The target is an Immunity protein 30 domain-containing protein from Chamaesiphon.

Target sequence: MLDKEKIVKIINEIDSLFIEDTRYPIFWNQLTQLLSEDEQETIDFLDSCNDENIINNISSIFDNISSNLQSNKFIKCLKRLEIKFPNLLLYPMIEAAVYSMET

Starting minibinder sequence: MKEEAKELLRLLKEFIESGESNEDIAEVYKLVLKEIRELIKINSEAEEIRYRFKVIGPKLYDKKHAEQIVKVLDEIIEILD

Co-folded model of the target and the binder:
Amino acid sequence: MLDKEKIVKIINEIDSLFIEDTRYPIFWNQLTQLLSEDEQETIDFLDSCNDENIINNISSIFDNISSNLQSNKFIKCLKRLEIKFPNLLLYPMIEAAVYSMET
Amino acid sequence: MKEEAKELLRLLKEFIESGESNEDIAEVYKLVLKEIRELIKINSEAEEIRYRFKVIGPKLYDKKHAEQIVKVLDEIIEILD
């Protein structure tokens, strides 16, 4: 079961970090685990999300999530997010997610 | 590969400092990510570089962070030297 409150809490922690903070890997690993547990719950969460800040912060780990899920459905979800939030310019992170899938 | 990555990192730094469009900045960011991915195939230390480079992604278009981003780019260039 996806814990949406925990995801938002971790993103708020990340937003408060100076760029040099050594705790980024800890928070990114926690987010990656949460968003890799269930493919459909992750897709449903992302599709229903209207908060640009949440999507923007998760975009840094799109490739880590993709590496775990190995899911074309997840990539299609990311492409929907690109259309929904065009100002975020997500395409570099989406390309990294595509690359993270095995051939 | 190292020299191509360093050249693109310097270009990204220049684009951020000169206030180029977000679209131009995003394209260079993509190209650096691509070069880092190629480096990881032959040098495992490039994973640390990828991590440091990914930290700036969400802040890339926020001019408030431009100086901090430039510092991170300089640090990555030094690691590649």

All structures here are predictions, and every statement about binding was computed from them rather than measured.

## Variant 1: Glu23→Asp

Glu23, in helix 2 of the binder, only grazed the target's Leu89 and Tyr91. Shortening it to aspartate was predicted to impair binding severely. Asp23 grazed the same residues, while contacts shifted elsewhere: the binder's Arg50 lost its salt bridge to the target's Asp63 and Ile56 left Ile19, although Glu38 and Tyr51 gained hydrogen bonds to the target. The local contacts did not explain so large an effect.

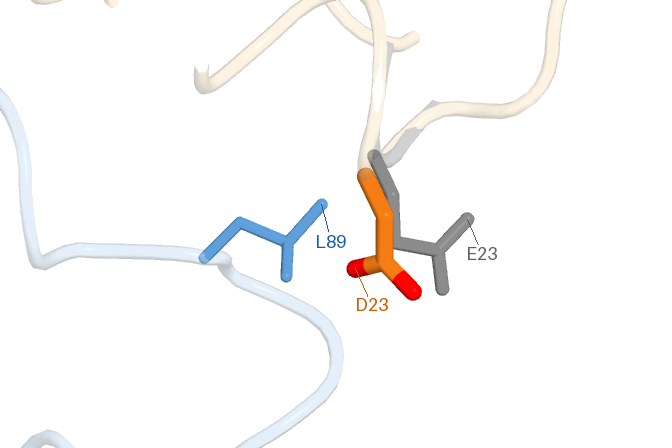
Glu23→Asp beside the target's Leu89, with the old side chain in gray, the new one in orange and the target in blue. Each close-up shows one of several predicted models, with close polar atoms joined by dashes; the text counts only contacts that most of the models share.

## Variant 2: Tyr29→Leu and Lys41→Leu

Both replacements lay in helix 2, where Tyr29 rested on the target's Pro92 and Met93, and Lys41 had no steady partner. The variant scored far below the starting design. Leu29 reached Pro92 but not Met93, and Leu41 met the target's Tyr99. The binder's Ala26 and Glu27 also lost their hold on Tyr91. Leucine may have been too short to stand in for the ring, though neither replacement was tested alone.

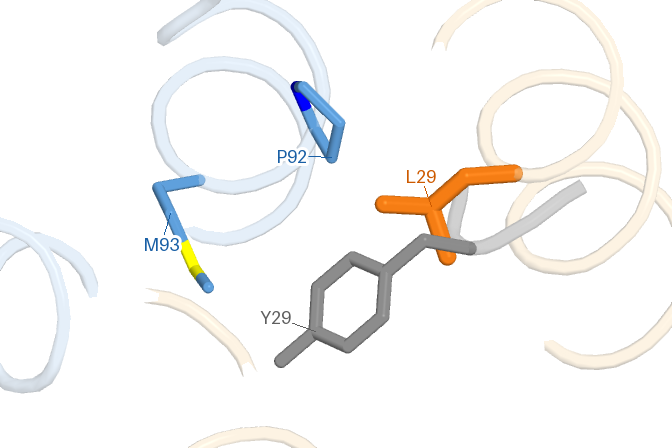
Tyr29→Leu with the target's Pro92 and Met93.

## Variant 3: Tyr51→Leu and Ile56→Tyr

In helix 3, Tyr51 lay against the target's Pro25 and Trp28, and Ile56 against its Ile19. Predicted binding was sharply reduced. Leu51 hardly reached Trp28, whereas Tyr56 kept Ile19 and added a hydrogen bond to the target's Glu20. The binder's His65 also took over from Val72 at Ile19. Proline and tryptophan offer good surfaces for an aromatic ring, so the loss of Tyr51 plausibly outweighed the gains.

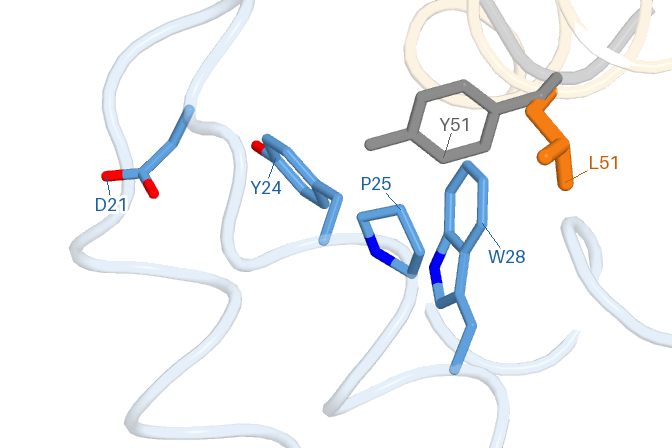
Tyr51→Leu with the target's Asp21, Tyr24, Pro25 and Trp28.

## Variant 4: Ile79→Met

Ile79, in helix 4 of the binder, had no steady contact with the target. Methionine there was expected to enhance affinity, and this variant became the current lead. Met79 made no steady contact either, and the binder's Arg50 lost its salt bridge to Asp63, which suggested that this bridge was dispensable. The contacts left the gain unexplained, although a flexible, unbranched side chain might have altered how the binder's helices fitted together.

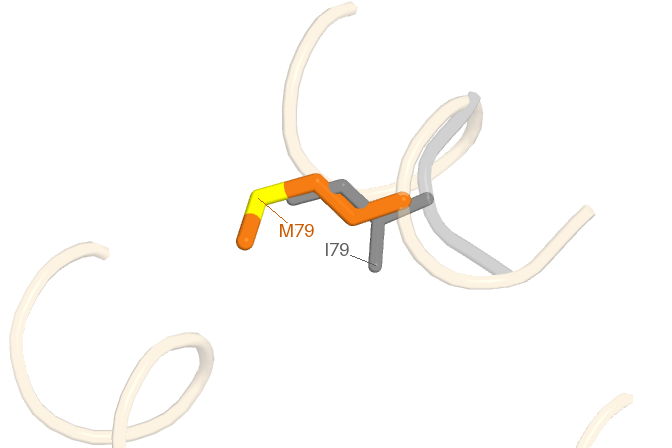
Ile79→Met, with no target residue close enough to be drawn.

## Variant 5: Gln68→Met

Gln68, also in helix 4, leaned on the target's Ile19. With methionine in its place, the design scored below the current lead. Met68 still met Ile19, but the binder's Ile56 no longer did, and Tyr29 lost the target's Met93. A more hydrophobic partner for Ile19 was thus no advantage in itself, perhaps because it disturbed the packing around it.

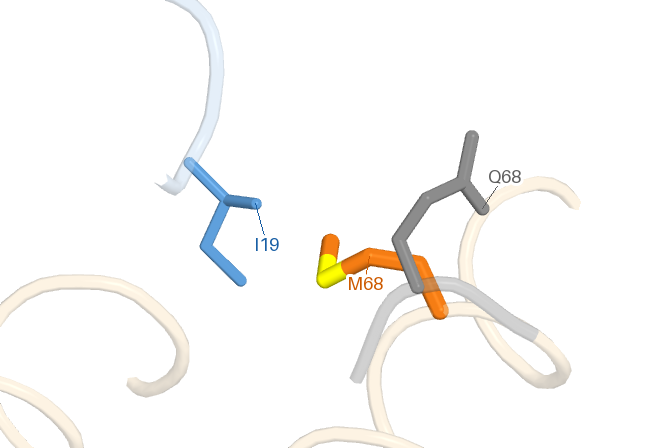
Gln68→Met beside the target's Ile19.

## Variant 6: Arg37→Leu

Arg37, in helix 2, lay against the target's Tyr99; in the starting design it had also formed a salt bridge with Glu95. Leucine was predicted to impair binding. Leu37 touched Tyr99 and Ala96, the binder's Leu33 reached Ala96, and its Glu38 packed against and hydrogen-bonded to Tyr99. These additions may have failed to make up for removing a positive charge near the target's acidic Asp63 and Glu95.

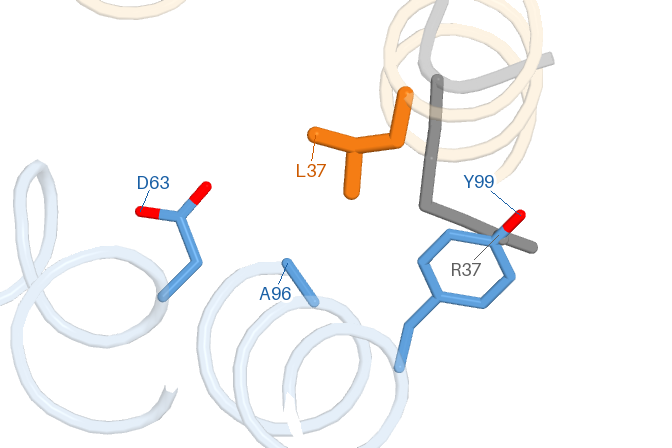
Arg37→Leu with the target's Asp63, Ala96 and Tyr99.

## Variant 7: Glu27→Ser and Tyr51→Thr

The binder's Glu27 held the target's Tyr91 through backbone and side-chain hydrogen bonds, while Tyr51 covered Pro25 and Trp28. Together, the smaller residues were expected to reduce affinity greatly. Ser27 had no steady contact, Thr51 merely brushed the target's Asn56, and the binder shifted, pulling Tyr29 off Pro92 and Met93 and Val72 off Ile19. Trimming side chains on both helices probably removed supports that set the orientation, but their shares could not be separated.

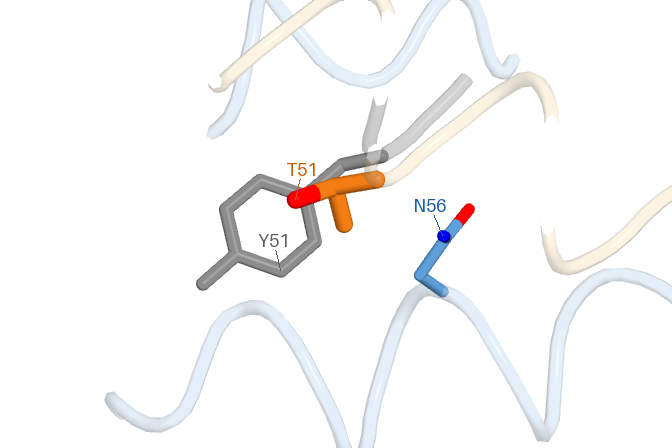
Tyr51→Thr near the target's Asn56, with the old binder laid onto the new pose.

## Variant 8: Lys30→Glu and Val55→Ala

Lys30 of helix 2 ran along the target's Tyr91, Pro92 and Glu95, and Val55 of helix 3 nestled among Ile19, Tyr24 and Trp28. This pair was expected to hurt binding. Glu30 kept Tyr91 and Pro92 but brought a negative charge close to Glu95. Ala55 kept the aromatic residues but lost Ile19, which the binder's Ile69 now met. A hydrogen bond from Glu27 to Tyr91 and the contact of Tyr29 with Met93 also disappeared. Charge repulsion, poorer hydrophobic filling or both could have been responsible.

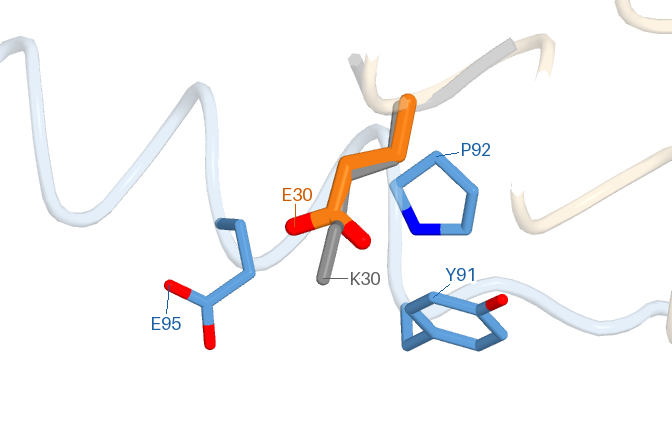
Lys30→Glu with the target's Tyr91, Pro92 and Glu95.

## Variant 9: Ile69→Phe

Ile69, in helix 4, only just reached the target's Ile19. Predicted binding was reduced when it became phenylalanine. The ring did settle against Ile19, and the binder's Tyr61 gained the target's Leu88, but Tyr29 parted from Met93. The added bulk may have nudged the binder out of its better fit.

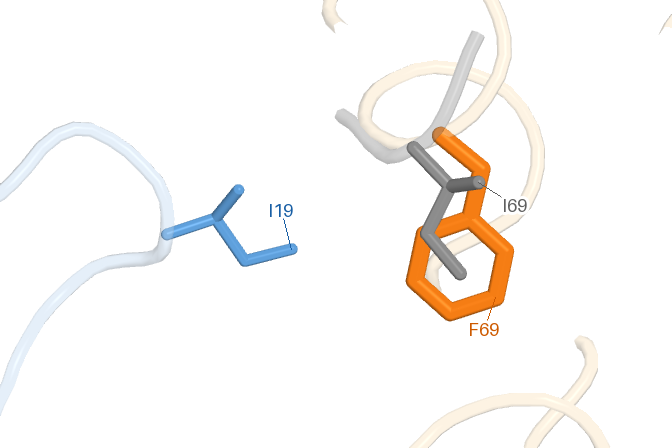
Ile69→Phe beside the target's Ile19.

## Variant 10: Asn22→Arg and Ile56→Thr

Asn22, in helix 2, made glancing contact with the target's Leu89, and Ile56 rested on Ile19. The variant scored below the current lead. Arg22 hydrogen-bonded to the backbone of the target's Asn87, while Thr56 largely gave up Ile19 and the binder's Ile69 moved against it. Tyr51 gained a hydrogen bond to the target's Asn29 but left Pro25, and the binder's Tyr29 left Pro92. The new polar bonds apparently did not repay the lost packing of rings on prolines.

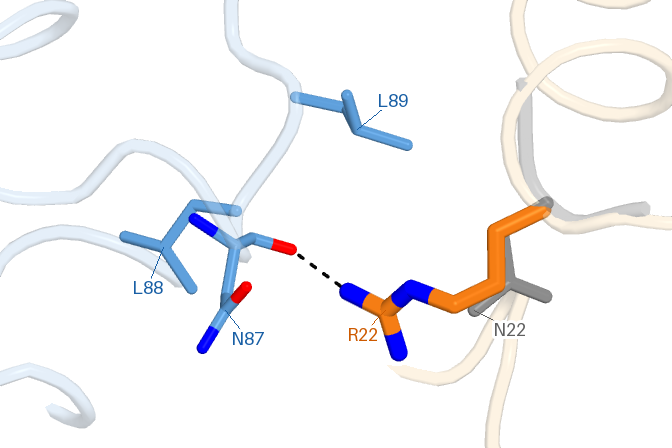
Asn22→Arg with the target's Asn87, Leu88 and Leu89.

## Variant 11: Ala26→Val and Lys54→Arg

The binder's Ala26 sat against the target's Leu89 and Tyr91. Lys54, in helix 3, lay along Trp28, hydrogen-bonded with Ser60 and formed a salt bridge with Asp63. Enlarging both was predicted to impair binding heavily. Yet Val26 added Pro92, and Arg54 kept Trp28 and Asp63 while gaining a hydrogen bond to the target's Asn64, although its backbone no longer bonded to Ser60. The contacts gave no clear cause; either site may have had too little room for a larger residue.

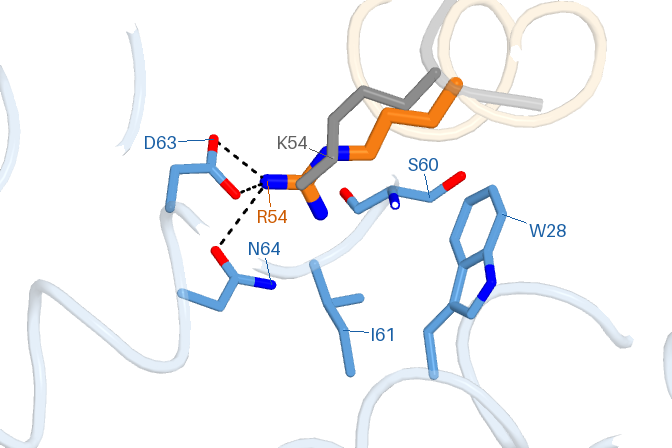
Lys54→Arg with the target's Trp28, Ser60, Ile61, Asp63 and Asn64.

## Variant 12: Leu33→Ile

In the current lead, Leu33 of helix 2 only skimmed the target's Pro92 and Ala96. Its isomer scored far lower. Ile33 packed against Pro92, but the binder's Ile56 and Val72 both lost Ile19, which His65 now touched. Isoleucine branches next to the backbone and suits helices less well than leucine, so it may have disturbed the bundle, although the size of the effect remained hard to explain.

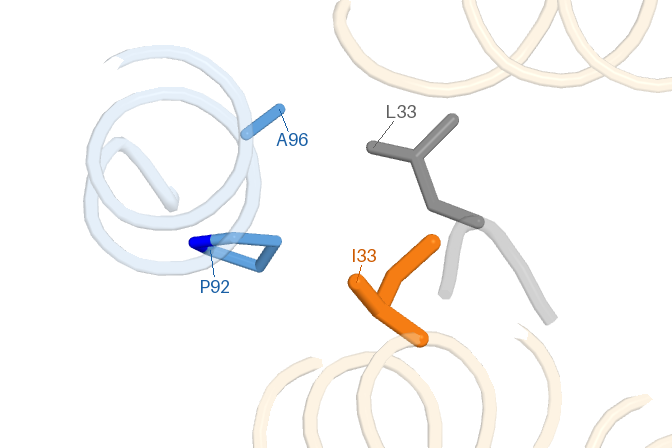
Leu33→Ile with the target's Pro92 and Ala96.

## Variant 13: Arg52→Glu and Gly57→Ala

In helix 3, Arg52 hydrogen-bonded to the backbone of the target's Ile19, and Gly57 lay just within reach of Met93. The replacements were expected to hurt binding badly. Glu52 had no steady contact and Ala57 only grazed Ser60 and Met93, while the binder's Tyr29 lost Met93 and Tyr61 gained Leu88. Glutamate could not donate arginine's hydrogen bond and may have been repelled by the target's Glu20 and Asp21. The new methyl group could also have crowded the interface.

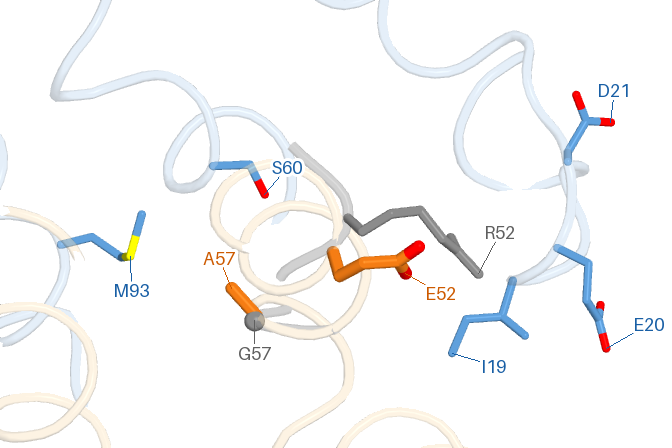
Gly57→Ala and Arg52→Glu with the target's Ile19, Glu20, Asp21, Ser60 and Met93.

## Variant 14: Lys30→Arg and Val72→Gln

The binder's Lys30 touched the target's Tyr91, Pro92 and Glu95 without forming a salt bridge, and Val72 of helix 4 touched Ile19. Predicted binding was improved, and both replacements joined Met79 in the current lead. Arg30 kept all of lysine's partners and added a salt bridge to Glu95. Gln72 stayed on Ile19, though the binder's Ile56 let go of it. The new charge pair was a plausible cause, consistent with the setback in the variant containing Glu30, but Gln72 may have contributed too.

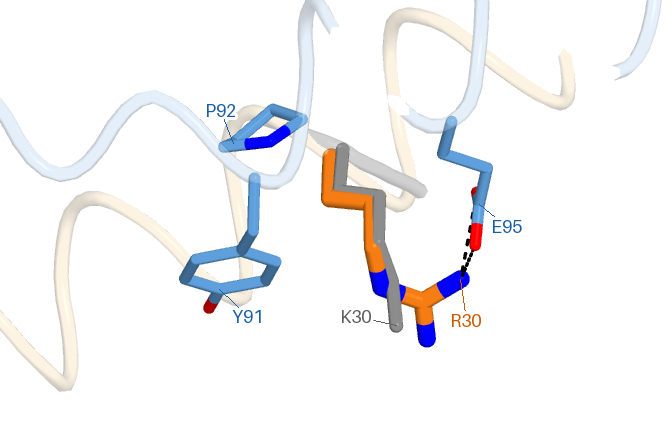
Lys30→Arg with the target's Tyr91, Pro92 and Glu95.

## Variant 15: Arg37→Met

The binder's Arg37 still rested on the target's Tyr99. Methionine, long but uncharged, was expected to reduce affinity. It reproduced the pattern seen with leucine: Met37 touched Ala96 and Tyr99, Leu33 reached Ala96, and Glu38 engaged Tyr99. That both hydrophobic residues fell short suggested that arginine's charge or polar tip mattered here even without a steady salt bridge.

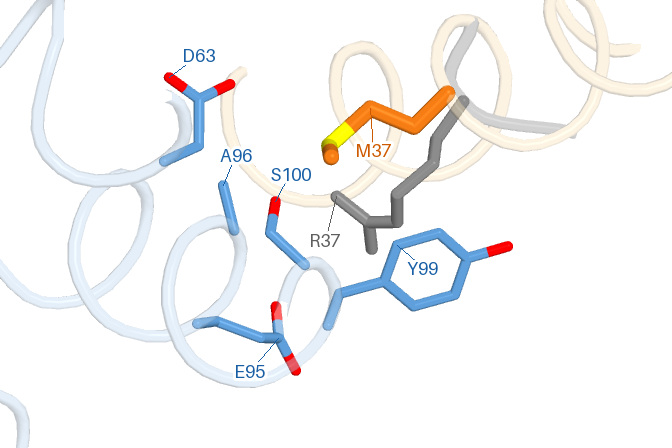
Arg37→Met with the target's Asp63, Glu95, Ala96, Tyr99 and Ser100.

## Variant 16: Gln68→Lys

In the current lead, the binder's Gln68 only brushed the target's Ile19. Lysine left predicted binding essentially unchanged, and it was not carried forward. Lys68 lay more fully against Ile19 but formed no salt bridge with the nearby Glu20. This position seemed to tolerate long polar residues better than methionine, although methionine had been tried in an earlier lead.

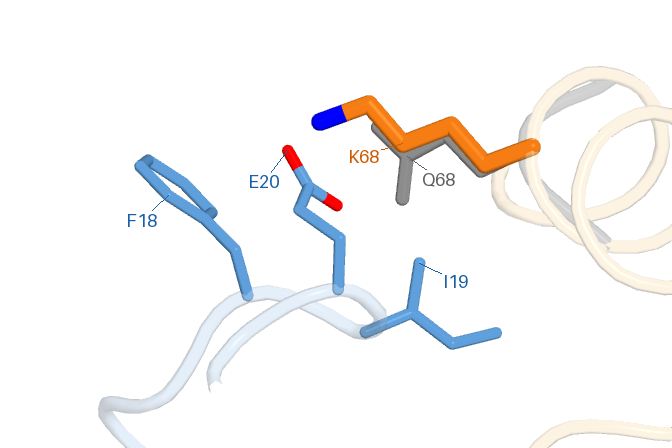
Gln68→Lys with the target's Phe18, Ile19 and Glu20.

## Variant 17: Ala66→Lys

Ala66, in helix 4, had no steady partner on the target. The lysine variant scored about level with the current lead, which was retained. Lys66 found no partner either, so its charge probably lay too far from the target to matter.

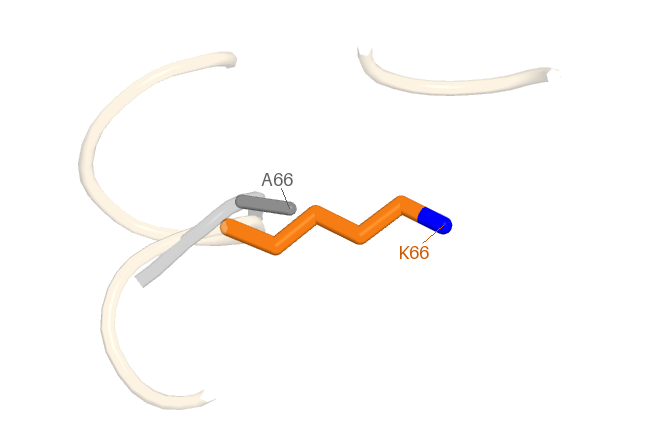
Ala66→Lys, with no target residue near enough to be shown.

## Variant 18: Phe53→Ile

Phe53 belonged to helix 3 but made no steady contact with the target. Isoleucine was expected neither to help nor to hurt appreciably, and it was not kept. Ile53 also stayed clear of the target, while the binder's Leu33 settled against Pro92. An aliphatic residue apparently served about as well as the ring.

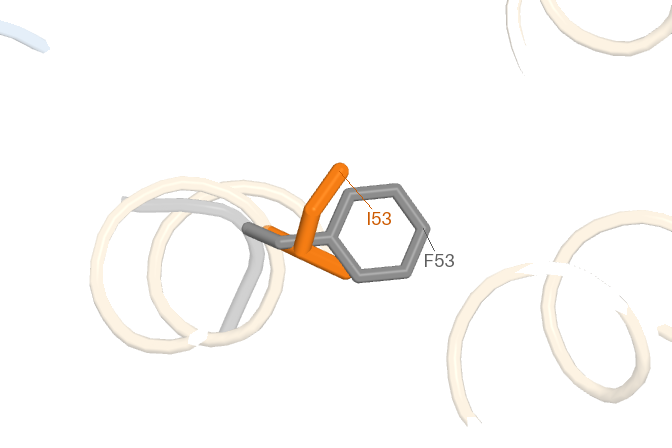
Phe53→Ile, with no target residue within drawing distance.

## Variant 19: Lys54→Ser

The binder's Lys54 linked the target's Trp28, Ser60 and Asp63. With serine, the design scored far below the current lead. Ser54 touched only Trp28, having lost the hydrogen bonds and the salt bridge. The binder's Ala26, Val55 and Lys59 also lost Leu89, Trp28 and Ile19, respectively, despite new contacts from Leu33, Lys34 and Arg37. Lysine probably supplied both the reach and the charge this site needed, with a slimmer tip than arginine.

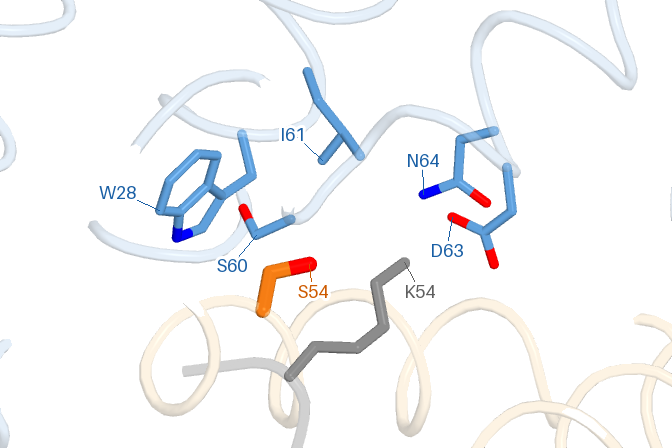
Lys54→Ser with the target's Trp28, Ser60, Ile61, Asp63 and Asn64.

## The final design

The best design was variant 14, carrying Lys30→Arg, Val72→Gln and Ile79→Met. It scored far above the starting design, and its interface was predicted with confidence.

Final sequence: MKEEAKELLRLLKEFIESGESNEDIAEVYRLVLKEIRELIKINSEAEEIRYRFKVIGPKLYDKKHAEQIVKQLDEIIEMLD

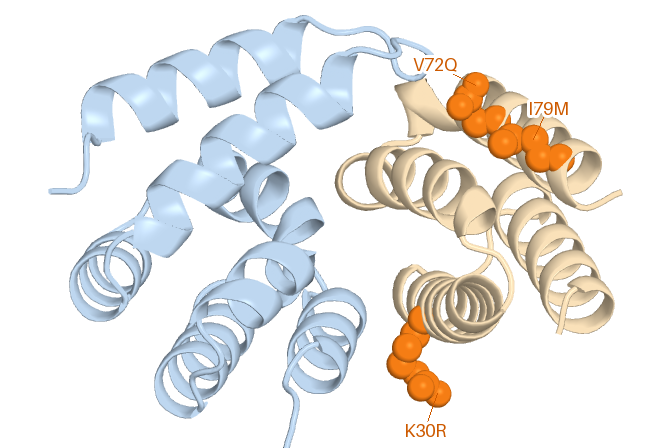
The final complex, with the target in pale blue, the binder in pale orange and the side chains that differ from the start as orange spheres.

The predictions favored a binder that covered the target's exposed rings and met its acidic residues with positive charge. On helix 2, this meant a small Ala26 against Leu89 and Tyr91, Glu27 hydrogen-bonded to Tyr91, an aromatic Tyr29 across Pro92 and Met93, Arg30 paired with Glu95, and Arg37 on Tyr99. On helix 3, it meant an aromatic Tyr51 on Pro25 and Trp28, Lys54 reaching Ser60 and Asp63, and a hydrophobic Val55 among Ile19, Tyr24 and Trp28. The binder's Pro58, Tyr61, Lys59 and Gln72 completed the interface at Asn56, Leu89 and Ile19, and Met79 was favored without touching the target. Several of these preferences rested on paired replacements and so remained tentative.

The predictions disfavored shrinking the binder's Tyr29, Tyr51 or Lys54, placing acidic residues at positions 30 or 52, making position 37 hydrophobic, and crowding the target's Ile19 with larger hydrophobic residues. Even the conservative Glu23→Asp and Leu33→Ile carried large predicted costs. Extra contacts alone were a poor guide, and the predictions favored adding them only where the existing packing and charge pairing stayed intact.